# Minibinder mutants against a Pseudoalteromonas HEPN domain-containing protein

The target is a HEPN domain-containing protein from Pseudoalteromonas; the chain used here may be one domain of it. HEPN domains are helical, and many of them are linked to RNA cleavage.

Target sequence: MSNTEINSHRMQTEEARRSSTSYWFGVAGKVIEDKLHQELSKNNTSYGWLFTPLVVLISFSCEAGLKSLLLKSNKQPKKTHDLFKLFTELDADTQDRIKKNIKSTEFEATLIKSSKTFEEWRYLESKAEGQKLNANLLFLKELNTGIHECLGVPSPFNHS

The binder is a 64-residue minibinder built mostly from β-strands.

Starting design: MKLSDVEIVEWDNKKKTATLYMKDGKVYRISVNEKGQVVLALFVKENGKYVIKKVIIPKKEEEQ

Predicted structure:
Amino acid sequence: MSNTEINSHRMQTEEARRSSTSYWFGVAGKVIEDKLHQELSKNNTSYGWLFTPLVVLISFSCEAGLKSLLLKSNKQPKKTHDLFKLFTELDADTQDRIKKNIKSTEFEATLIKSSKTFEEWRYLESKAEGQKLNANLLFLKELNTGIHECLGVPSPFNHS
Amino acid sequence: MKLSDVEIVEWDNKKKTATLYMKDGKVYRISVNEKGQVVLALFVKENGKYVIKKVIIPKKEEEQ
Repeated sequence: MSNTEINSHRMQTEEARRSSTSYWFGVAGKVIEDKLHQELSKNNTSYGWLFTPLVVLISFSCEAGLKSLLLKSNKQPKKTHDLFKLFTELDADTQDRIKKNIKSTEFEATLIKSSKTFEEWRYLESKAEGQKLNANLLFLKELNTGIHECLGVPSPFNHS
Repeated sequence: MKLSDVEIVEWDNKKKTATLYMKDGKVYRISVNEKGQVVLALFVKENGKYVIKKVIIPKKEEEQ
């Protein structure tokens, strides 16, 4: 096996691992969302903090999915959590397929604003006292759906 | 409240609150009251300011 074939095999193995991660973190997010819905329908607010791990799970699912798509196109993903940087490295055709399922009229601006969601939300306890964080949960779910469609895995956040 | 209607989640690290901005314009806030209970407040806009319309707290249920 040539060095090129060894690198190709390594990238295919990493692609599959990243795709699986993206899928199962998306599923975990859906499980949390379903639990929130179930409890809130009973007027039980005790689970209200699950919105914060929900943001984390969906954003990481998006990151892993984007990295898998890059590997699928024989590109080594940068070691970053920045969703915008990862997205802009995708082939134009893949970018267009992802955008098709997104209802935002300001896709690029919204993606830039959402780009560091995982980095910012995974360690809320370490944030500066006066700091405020925003996560566009709807956009992240739409982005996740578009990424999963391109990966060929089921989307846990399909619009019904 | 429908979870599919949540657009933006905002974390305030000073107040330790999460605010939920809904697609329909409603605003909910998750916080902890002085009794340590997780509460959900519904806000409405009056005269350009958000004021509390309703507060939902867990009933004293025997869950433990």

The site combines two kinds of surface. Helices supply a greasy area around the target's Leu36, Phe51, Val55, Trp121, Leu124 and Leu137, with Trp49 and Thr45 further along. Beside it runs a strand, Lys132 to Asn136, whose backbone can pair with a binder strand. The binder's first strand does this: the backbones of Glu7, Val9 and Trp11 hydrogen-bond with the target, while Val9 and Trp11 also point side chains at the greasy area. Binder residues Ile30, Val32 and Val38 cover Trp49 from other strands.

The structures and binding changes described here are a computer model's predictions, not experimental observations.

## Ile8→Asp, Val9→Thr and Glu63→Tyr

This mutant carries three mutations. In the working design, here the starting one, Ile8 rests on the target's Asn134 and Asn136. Val9 is buried against Phe51, Val55, Trp121 and Leu137, and its backbone pairs with Ala135. Glu63 has no lasting contact.

The mutant is expected to hurt binding badly, and the working design stays. The model finds no reliable placement, so new contacts cannot be read. Putting polar Thr9 among greasy residues, next to a charged Asp8, may be part of the problem, but the three effects are not separated.

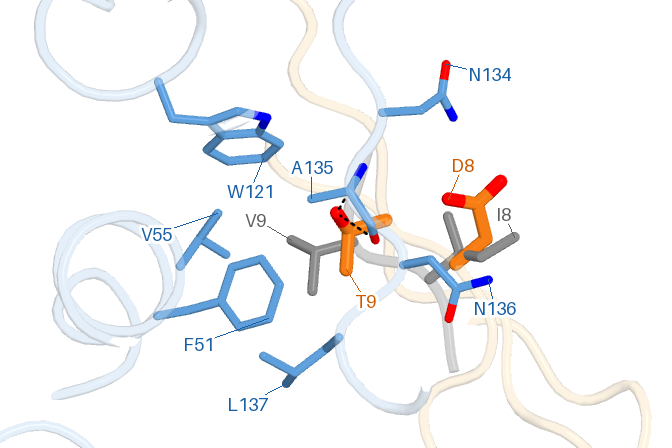
Val9→Thr and Ile8→Asp near the target's Phe51, Val55, Trp121, Asn134, Ala135, Asn136 and Leu137 (old side chains gray, new ones orange, target blue). Dashes in these pictures mark polar contacts in a single prediction; the text follows the consensus of the predictions, so the two can differ.

## Ile30→Ser

Ile30 sits on the third strand and packs against the target's Gly48, Trp49 and Phe51.

Its replacement by Ser is predicted to diminish binding, so Ile30 is kept. Ser30 holds no steady contact with the target. Val6 also loses Phe51, and Lys14 loses its backbone pairing with Glu129. The likely reason is that Ser is too small and polar to replace Ile's greasy contact.

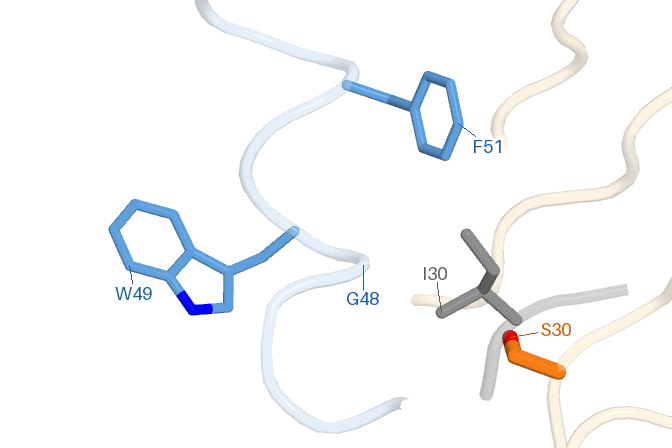
Ile30→Ser beside the target's Gly48, Trp49 and Phe51.

## Val9→Asp, Lys14→Trp and Leu20→Tyr

Val9 returns with a different replacement, alongside two other mutations. Lys14 packs on the target's Glu129 and pairs with its backbone, and Leu20 packs on Phe51.

This is a far poorer predicted binder, and none of the three mutations is carried forward. Again the model gives no trustworthy pose. A negative charge in Val9's greasy surroundings is a plausible cause, though the two bulky aromatic replacements could contribute just as well.

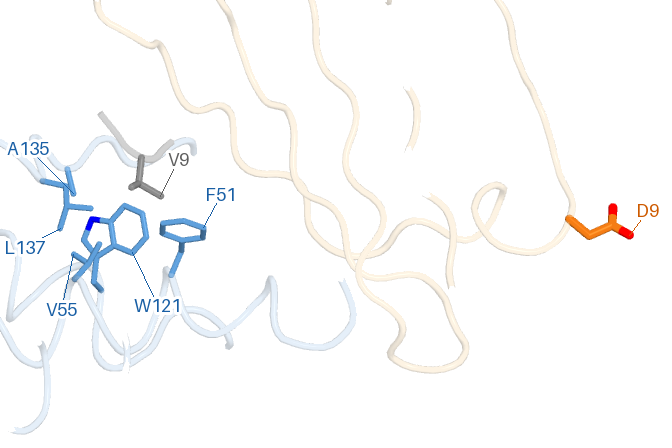
Val9→Asp, laid onto the earlier design's pose, with the target's Phe51, Val55, Trp121, Ala135 and Leu137.

## Ile30→Val

Here the Ile30 position, against Gly48, Trp49 and Phe51, receives a slightly smaller greasy side chain.

The predicted affinity is essentially unchanged, and the working design keeps Ile30. Val30 still covers Gly48 and Trp49 but gives up Phe51. Retaining a greasy side chain probably matters more here than its exact size.

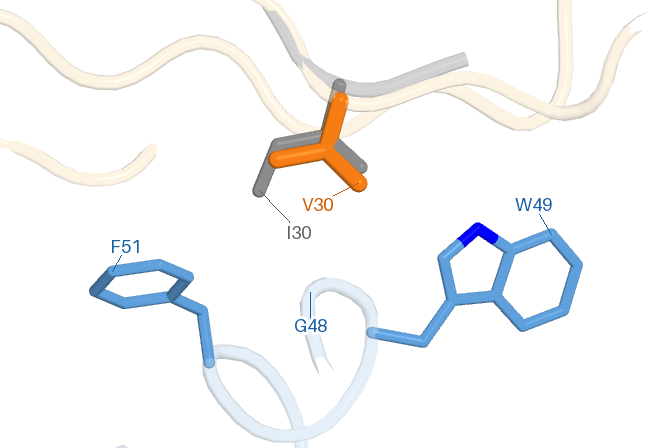
Ile30→Val with the target's Gly48, Trp49 and Phe51.

## Val9→Leu

This mutation lengthens the side chain that Val9 directs at Phe51, Val55, Trp121 and Leu137.

It is expected neither to help nor to hurt noticeably, so Val9 remains. Leu9 keeps the backbone pairing with Ala135 and most of the packing, but loses Val55, while nearby Val6 loses Phe51. Leu is as greasy as the site seems to ask, yet its extra size earns nothing visible.

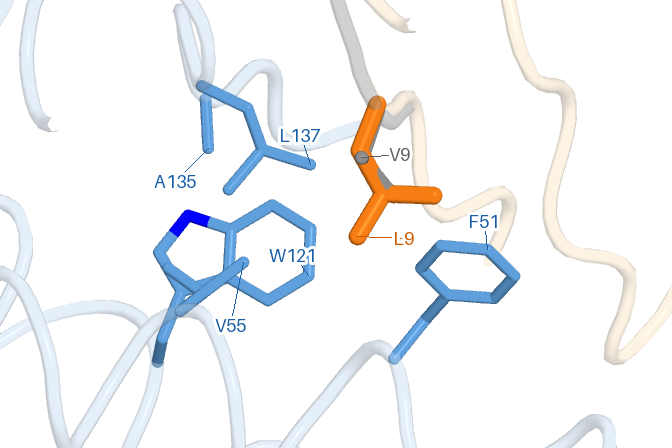
Val9→Leu with the target's Phe51, Val55, Trp121, Ala135 and Leu137.

## Val38→Thr

Val38, on the fourth strand, packs on the target's Thr45 and Trp49, and its backbone hydrogen-bonds to Thr45.

The mutation is predicted to boost binding, and Thr38 joins the working design. The backbone bond and both packing contacts survive. Thr38 adds packing on Ser46 and a hydrogen bond to Trp49, while Val32 drifts away from Trp49. Thr is close to Val in size but can also hydrogen-bond, which may suit this mixed patch.

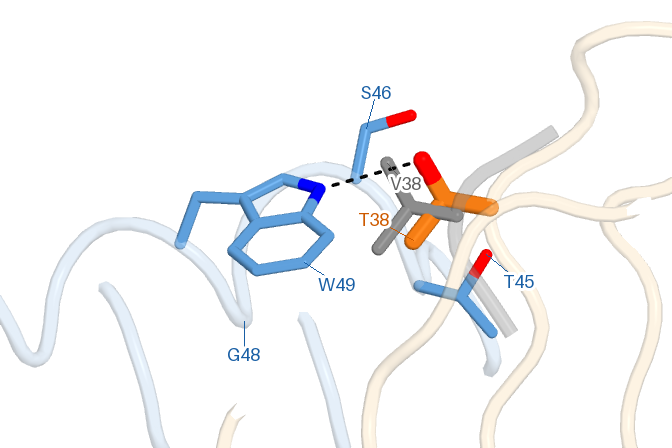
Val38→Thr with the target's Thr45, Ser46, Gly48 and Trp49.

## Val32→Thr

With Thr38 in place, Val32 only grazes the target's Trp49. This mutant gives it the same Val-to-Thr swap.

No real change in affinity is expected, and Val32 stays. Thr32 hydrogen-bonds to Trp49 and Ala18 now packs there, but Thr38 loses its own bond to Trp49 and Val9 loses Phe51. The gains and losses may simply offset each other.

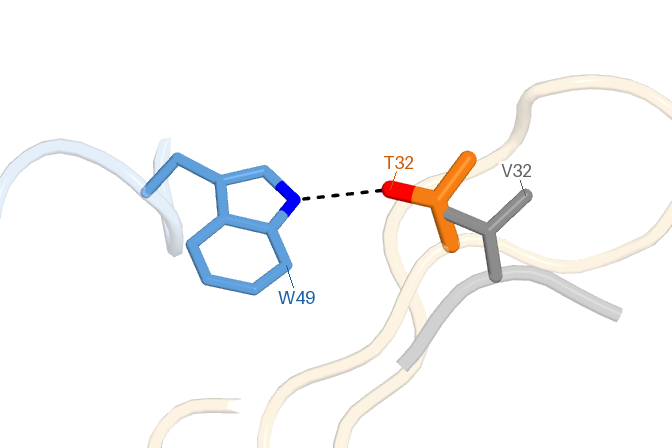
Val32→Thr facing the target's Trp49.

## Glu7→Lys, Asn13→Arg and Val39→Lys

Glu7 pairs through its backbone with the target's Leu137 and Leu138 and packs on Leu138. Asn13's side chain hydrogen-bonds to the backbone of Lys127 and Ala128, and its own backbone pairs with Gln131. Val39 lies at the margin, near Thr45.

Together the mutations are expected to reduce affinity, and all three are dropped. Lys7 keeps its contacts and Lys39 remains marginal. Arg13 reaches Lys127, Ala128 and Glu129 but loses the bond to Ala128's backbone; elsewhere, Thr38 lets go of Trp49. Arg13 brings positive charge close to Lys127, a possible cost, but no single mutation can be blamed.

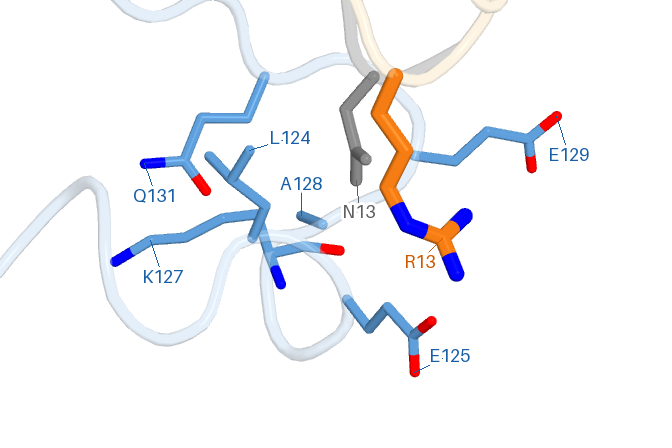
Asn13→Arg near the target's Leu124, Glu125, Lys127, Ala128, Glu129 and Gln131.

## Leu3→Val

Leu3 lies in the loop before the first strand. In the working design it packs only on the target's His37.

The shorter Val is a better predicted binder, and it is carried forward. Val3 packs on Leu36, His37 and Phe51, Met1 gains Phe51, and Ser4's backbone hydrogen-bonds to Lys141. A more compact greasy side chain appears to let this end of the binder settle closer.

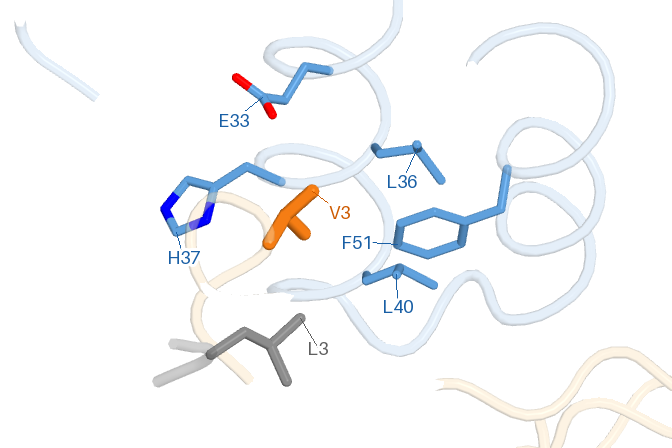
Leu3→Val, with the old binder laid onto the new pose, near the target's Glu33, Leu36, His37, Leu40 and Phe51.

## Ala18→Ile

Ala18, on the second strand, is small and just reaches the target's Trp49.

Enlarging it leaves predicted binding about level, so Ala18 stays for now. Ile18 does pack on Trp49, Phe51 and Thr52, and Ile30 and Val32 gain contacts too, but Trp11 loses Trp49. The contacts do not explain why so much added packing brings no predicted benefit.

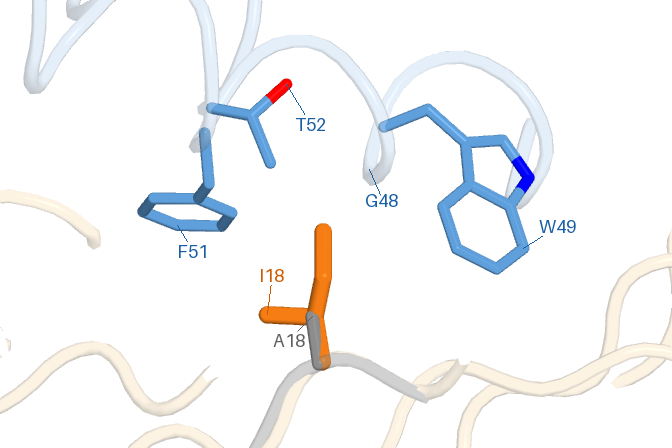
Ala18→Ile with the target's Gly48, Trp49, Phe51 and Thr52.

## Val3→Gln, Glu10→Gly and Val32→Phe

Val3 packs on Leu36, His37 and Phe51. Glu10 packs on the target's Asn134, and Val32 skims Trp49.

This combination is a poorer predicted binder, and the working design is unchanged. Phe32 does pack on Trp49, but Gln3 has no steady contact, Gly10 has little, and Met1 and Ser4 lose their holds. Asp5 forms a salt bridge with Lys30 but also sits near the like-charged Glu33. Polar Gln3 is a likely weak point on greasy ground, though the trio is not untangled.

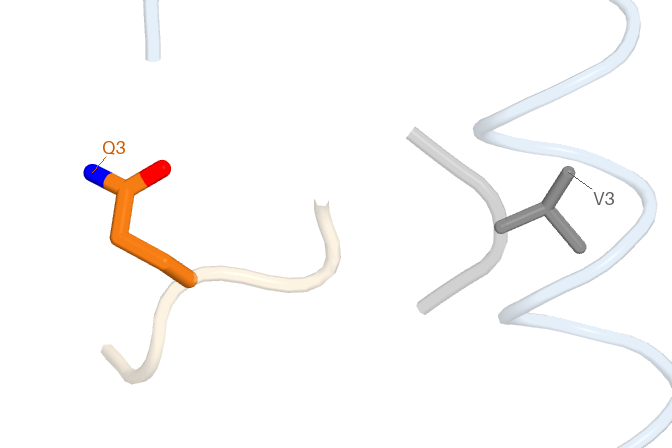
Val3→Gln, with the old binder laid onto the new pose; no target residue lies close enough to be drawn.

## Lys14→Ala, Ile56→Gln and Pro58→Ser

Lys14 pairs with and packs on Glu129, Ile56 packs on the target's Asn43 and Thr45, and Pro58 sits loosely beside those two.

The mutant is predicted to bind about as well as the working design, which keeps its original residues. Ala14 loses the Glu129 contacts, Gln56 exchanges packing for a hydrogen bond to Asn43, and Ser58's backbone bonds to Thr45. New polar contacts may compensate for the lost ones.

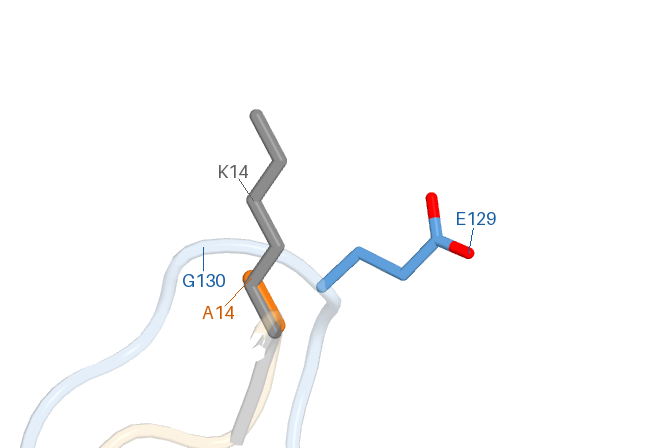
Lys14→Ala near the target's Glu129 and Gly130.

## Ile30→Val, with Thr38 and Val3 present

The Ile30 mutation is repeated in the updated working design, where Ile30 packs on Gly48 and Trp49.

Once more, affinity is expected to hold steady, and Ile30 is retained. Val30 makes the same two contacts, and Trp11 gains Thr52. The two greasy side chains again look interchangeable.

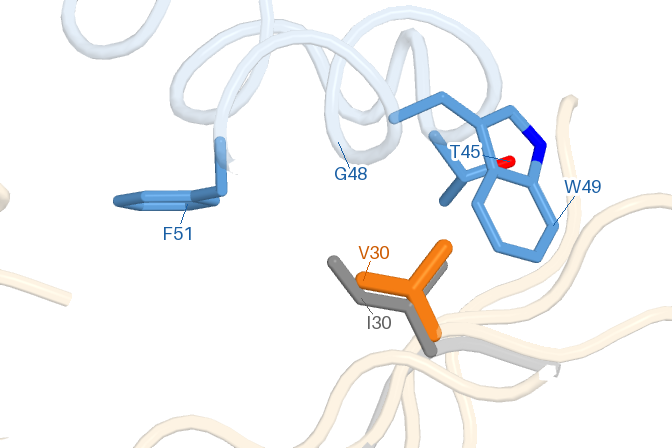
Ile30→Val with the target's Thr45, Gly48, Trp49 and Phe51.

## Glu10→Gln

Glu10 packs on Asn134 of the target strand. Gln has nearly the same size but no charge.

The mutation is expected to make no clear difference, and Glu10 remains. Gln10 keeps the packing and adds a hydrogen bond to Asn134. That bond may add little because the residue was already well accommodated.

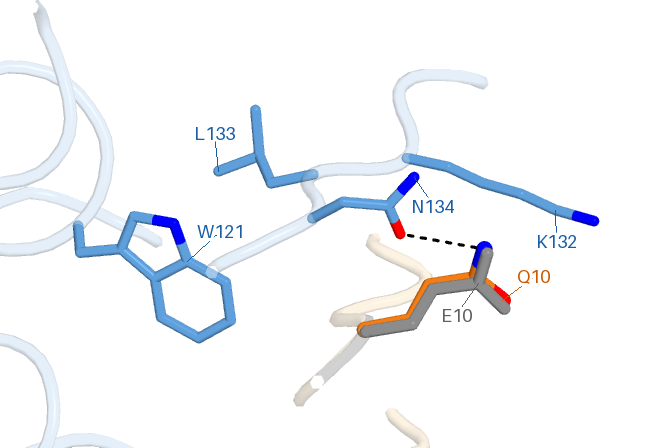
Glu10→Gln with the target's Trp121, Lys132, Leu133 and Asn134.

## Ile8→Val

Ile8 packs on Asn134 and Asn136, and this mutation trims it slightly.

Predicted binding is neither enhanced nor reduced to any clear degree, and Ile8 stays. Val8 touches the same two residues, consistent with a modest change in size between similar side chains.

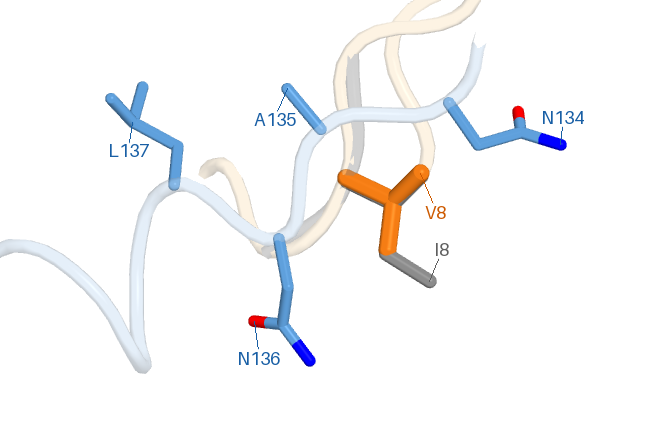
Ile8→Val with the target's Asn134, Ala135, Asn136 and Leu137.

## Glu10→Val, Ala18→Ile and Pro58→Gly

Glu10 packs on Asn134, Ala18 barely meets Trp49, and Pro58 lies loosely near Asn43 and Thr45.

The combination is expected to enhance affinity, and all three mutations enter the working design. Ile18 packs on Trp49, Phe51 and Thr52, Ile30 regains Phe51, and Val32 regains Trp49. Gly58's backbone bonds to Thr45. Val10 makes only light contact, Met1 loses Phe51, and Ile8 loses Asn134. Extra greasy cover is a reasonable explanation, but Ala18→Ile alone brought no predicted gain, so the credit stays shared.

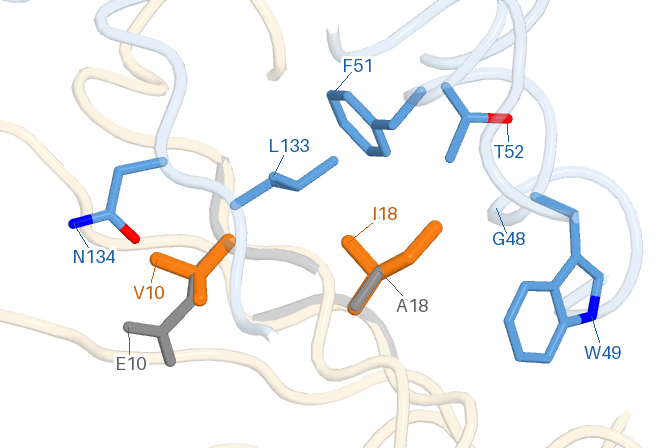
Glu10→Val and Ala18→Ile with the target's Gly48, Trp49, Phe51, Thr52, Leu133 and Asn134.

## The final design

The last working design is the best overall. It carries Leu3→Val, Glu10→Val, Ala18→Ile, Val38→Thr and Pro58→Gly, and is predicted to bind far better than the starting design. Its modelled interface is confident, but whether it really binds is unknown.

Final design: MKVSDVEIVVWDNKKKTITLYMKDGKVYRISVNEKGQTVLALFVKENGKYVIKKVIIGKKEEEQ

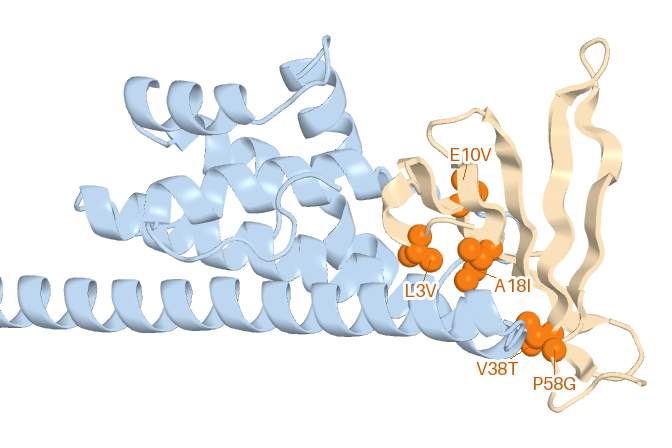
The whole final complex, target pale blue and binder pale orange, with side chains that differ from the start as orange spheres.

## What this target wants from a binder

The predictions favor a first strand that pairs with the target's Leu133, Ala135 and Leu137 while keeping a greasy side chain at position 9. Val and Leu serve about equally there; Thr and Asp appear only in mutants that fail badly, alongside other mutations. Position 8 accepts Ile or Val.

Around Trp49 and Phe51, position 30 should stay greasy: Val matches Ile, while Ser alone is predicted to hurt. Position 38 favors Thr, which can both pack and hydrogen-bond. Ile18 adds greasy cover, but its predicted benefit appears only in combination.

At position 3, compact Val is favored over Leu near Leu36, His37 and Phe51; Gln is a doubtful choice, seen only within a weaker trio. Position 10 is more forgiving, since Gln changes little and Val belongs to a favorable combination. Near Lys127, keeping Asn13 looks safer than adding positive charge, though that too was tested only in company. Above all, the predictions advise against trading greasy contacts with Phe51 and Trp49 for small or polar side chains that lose them.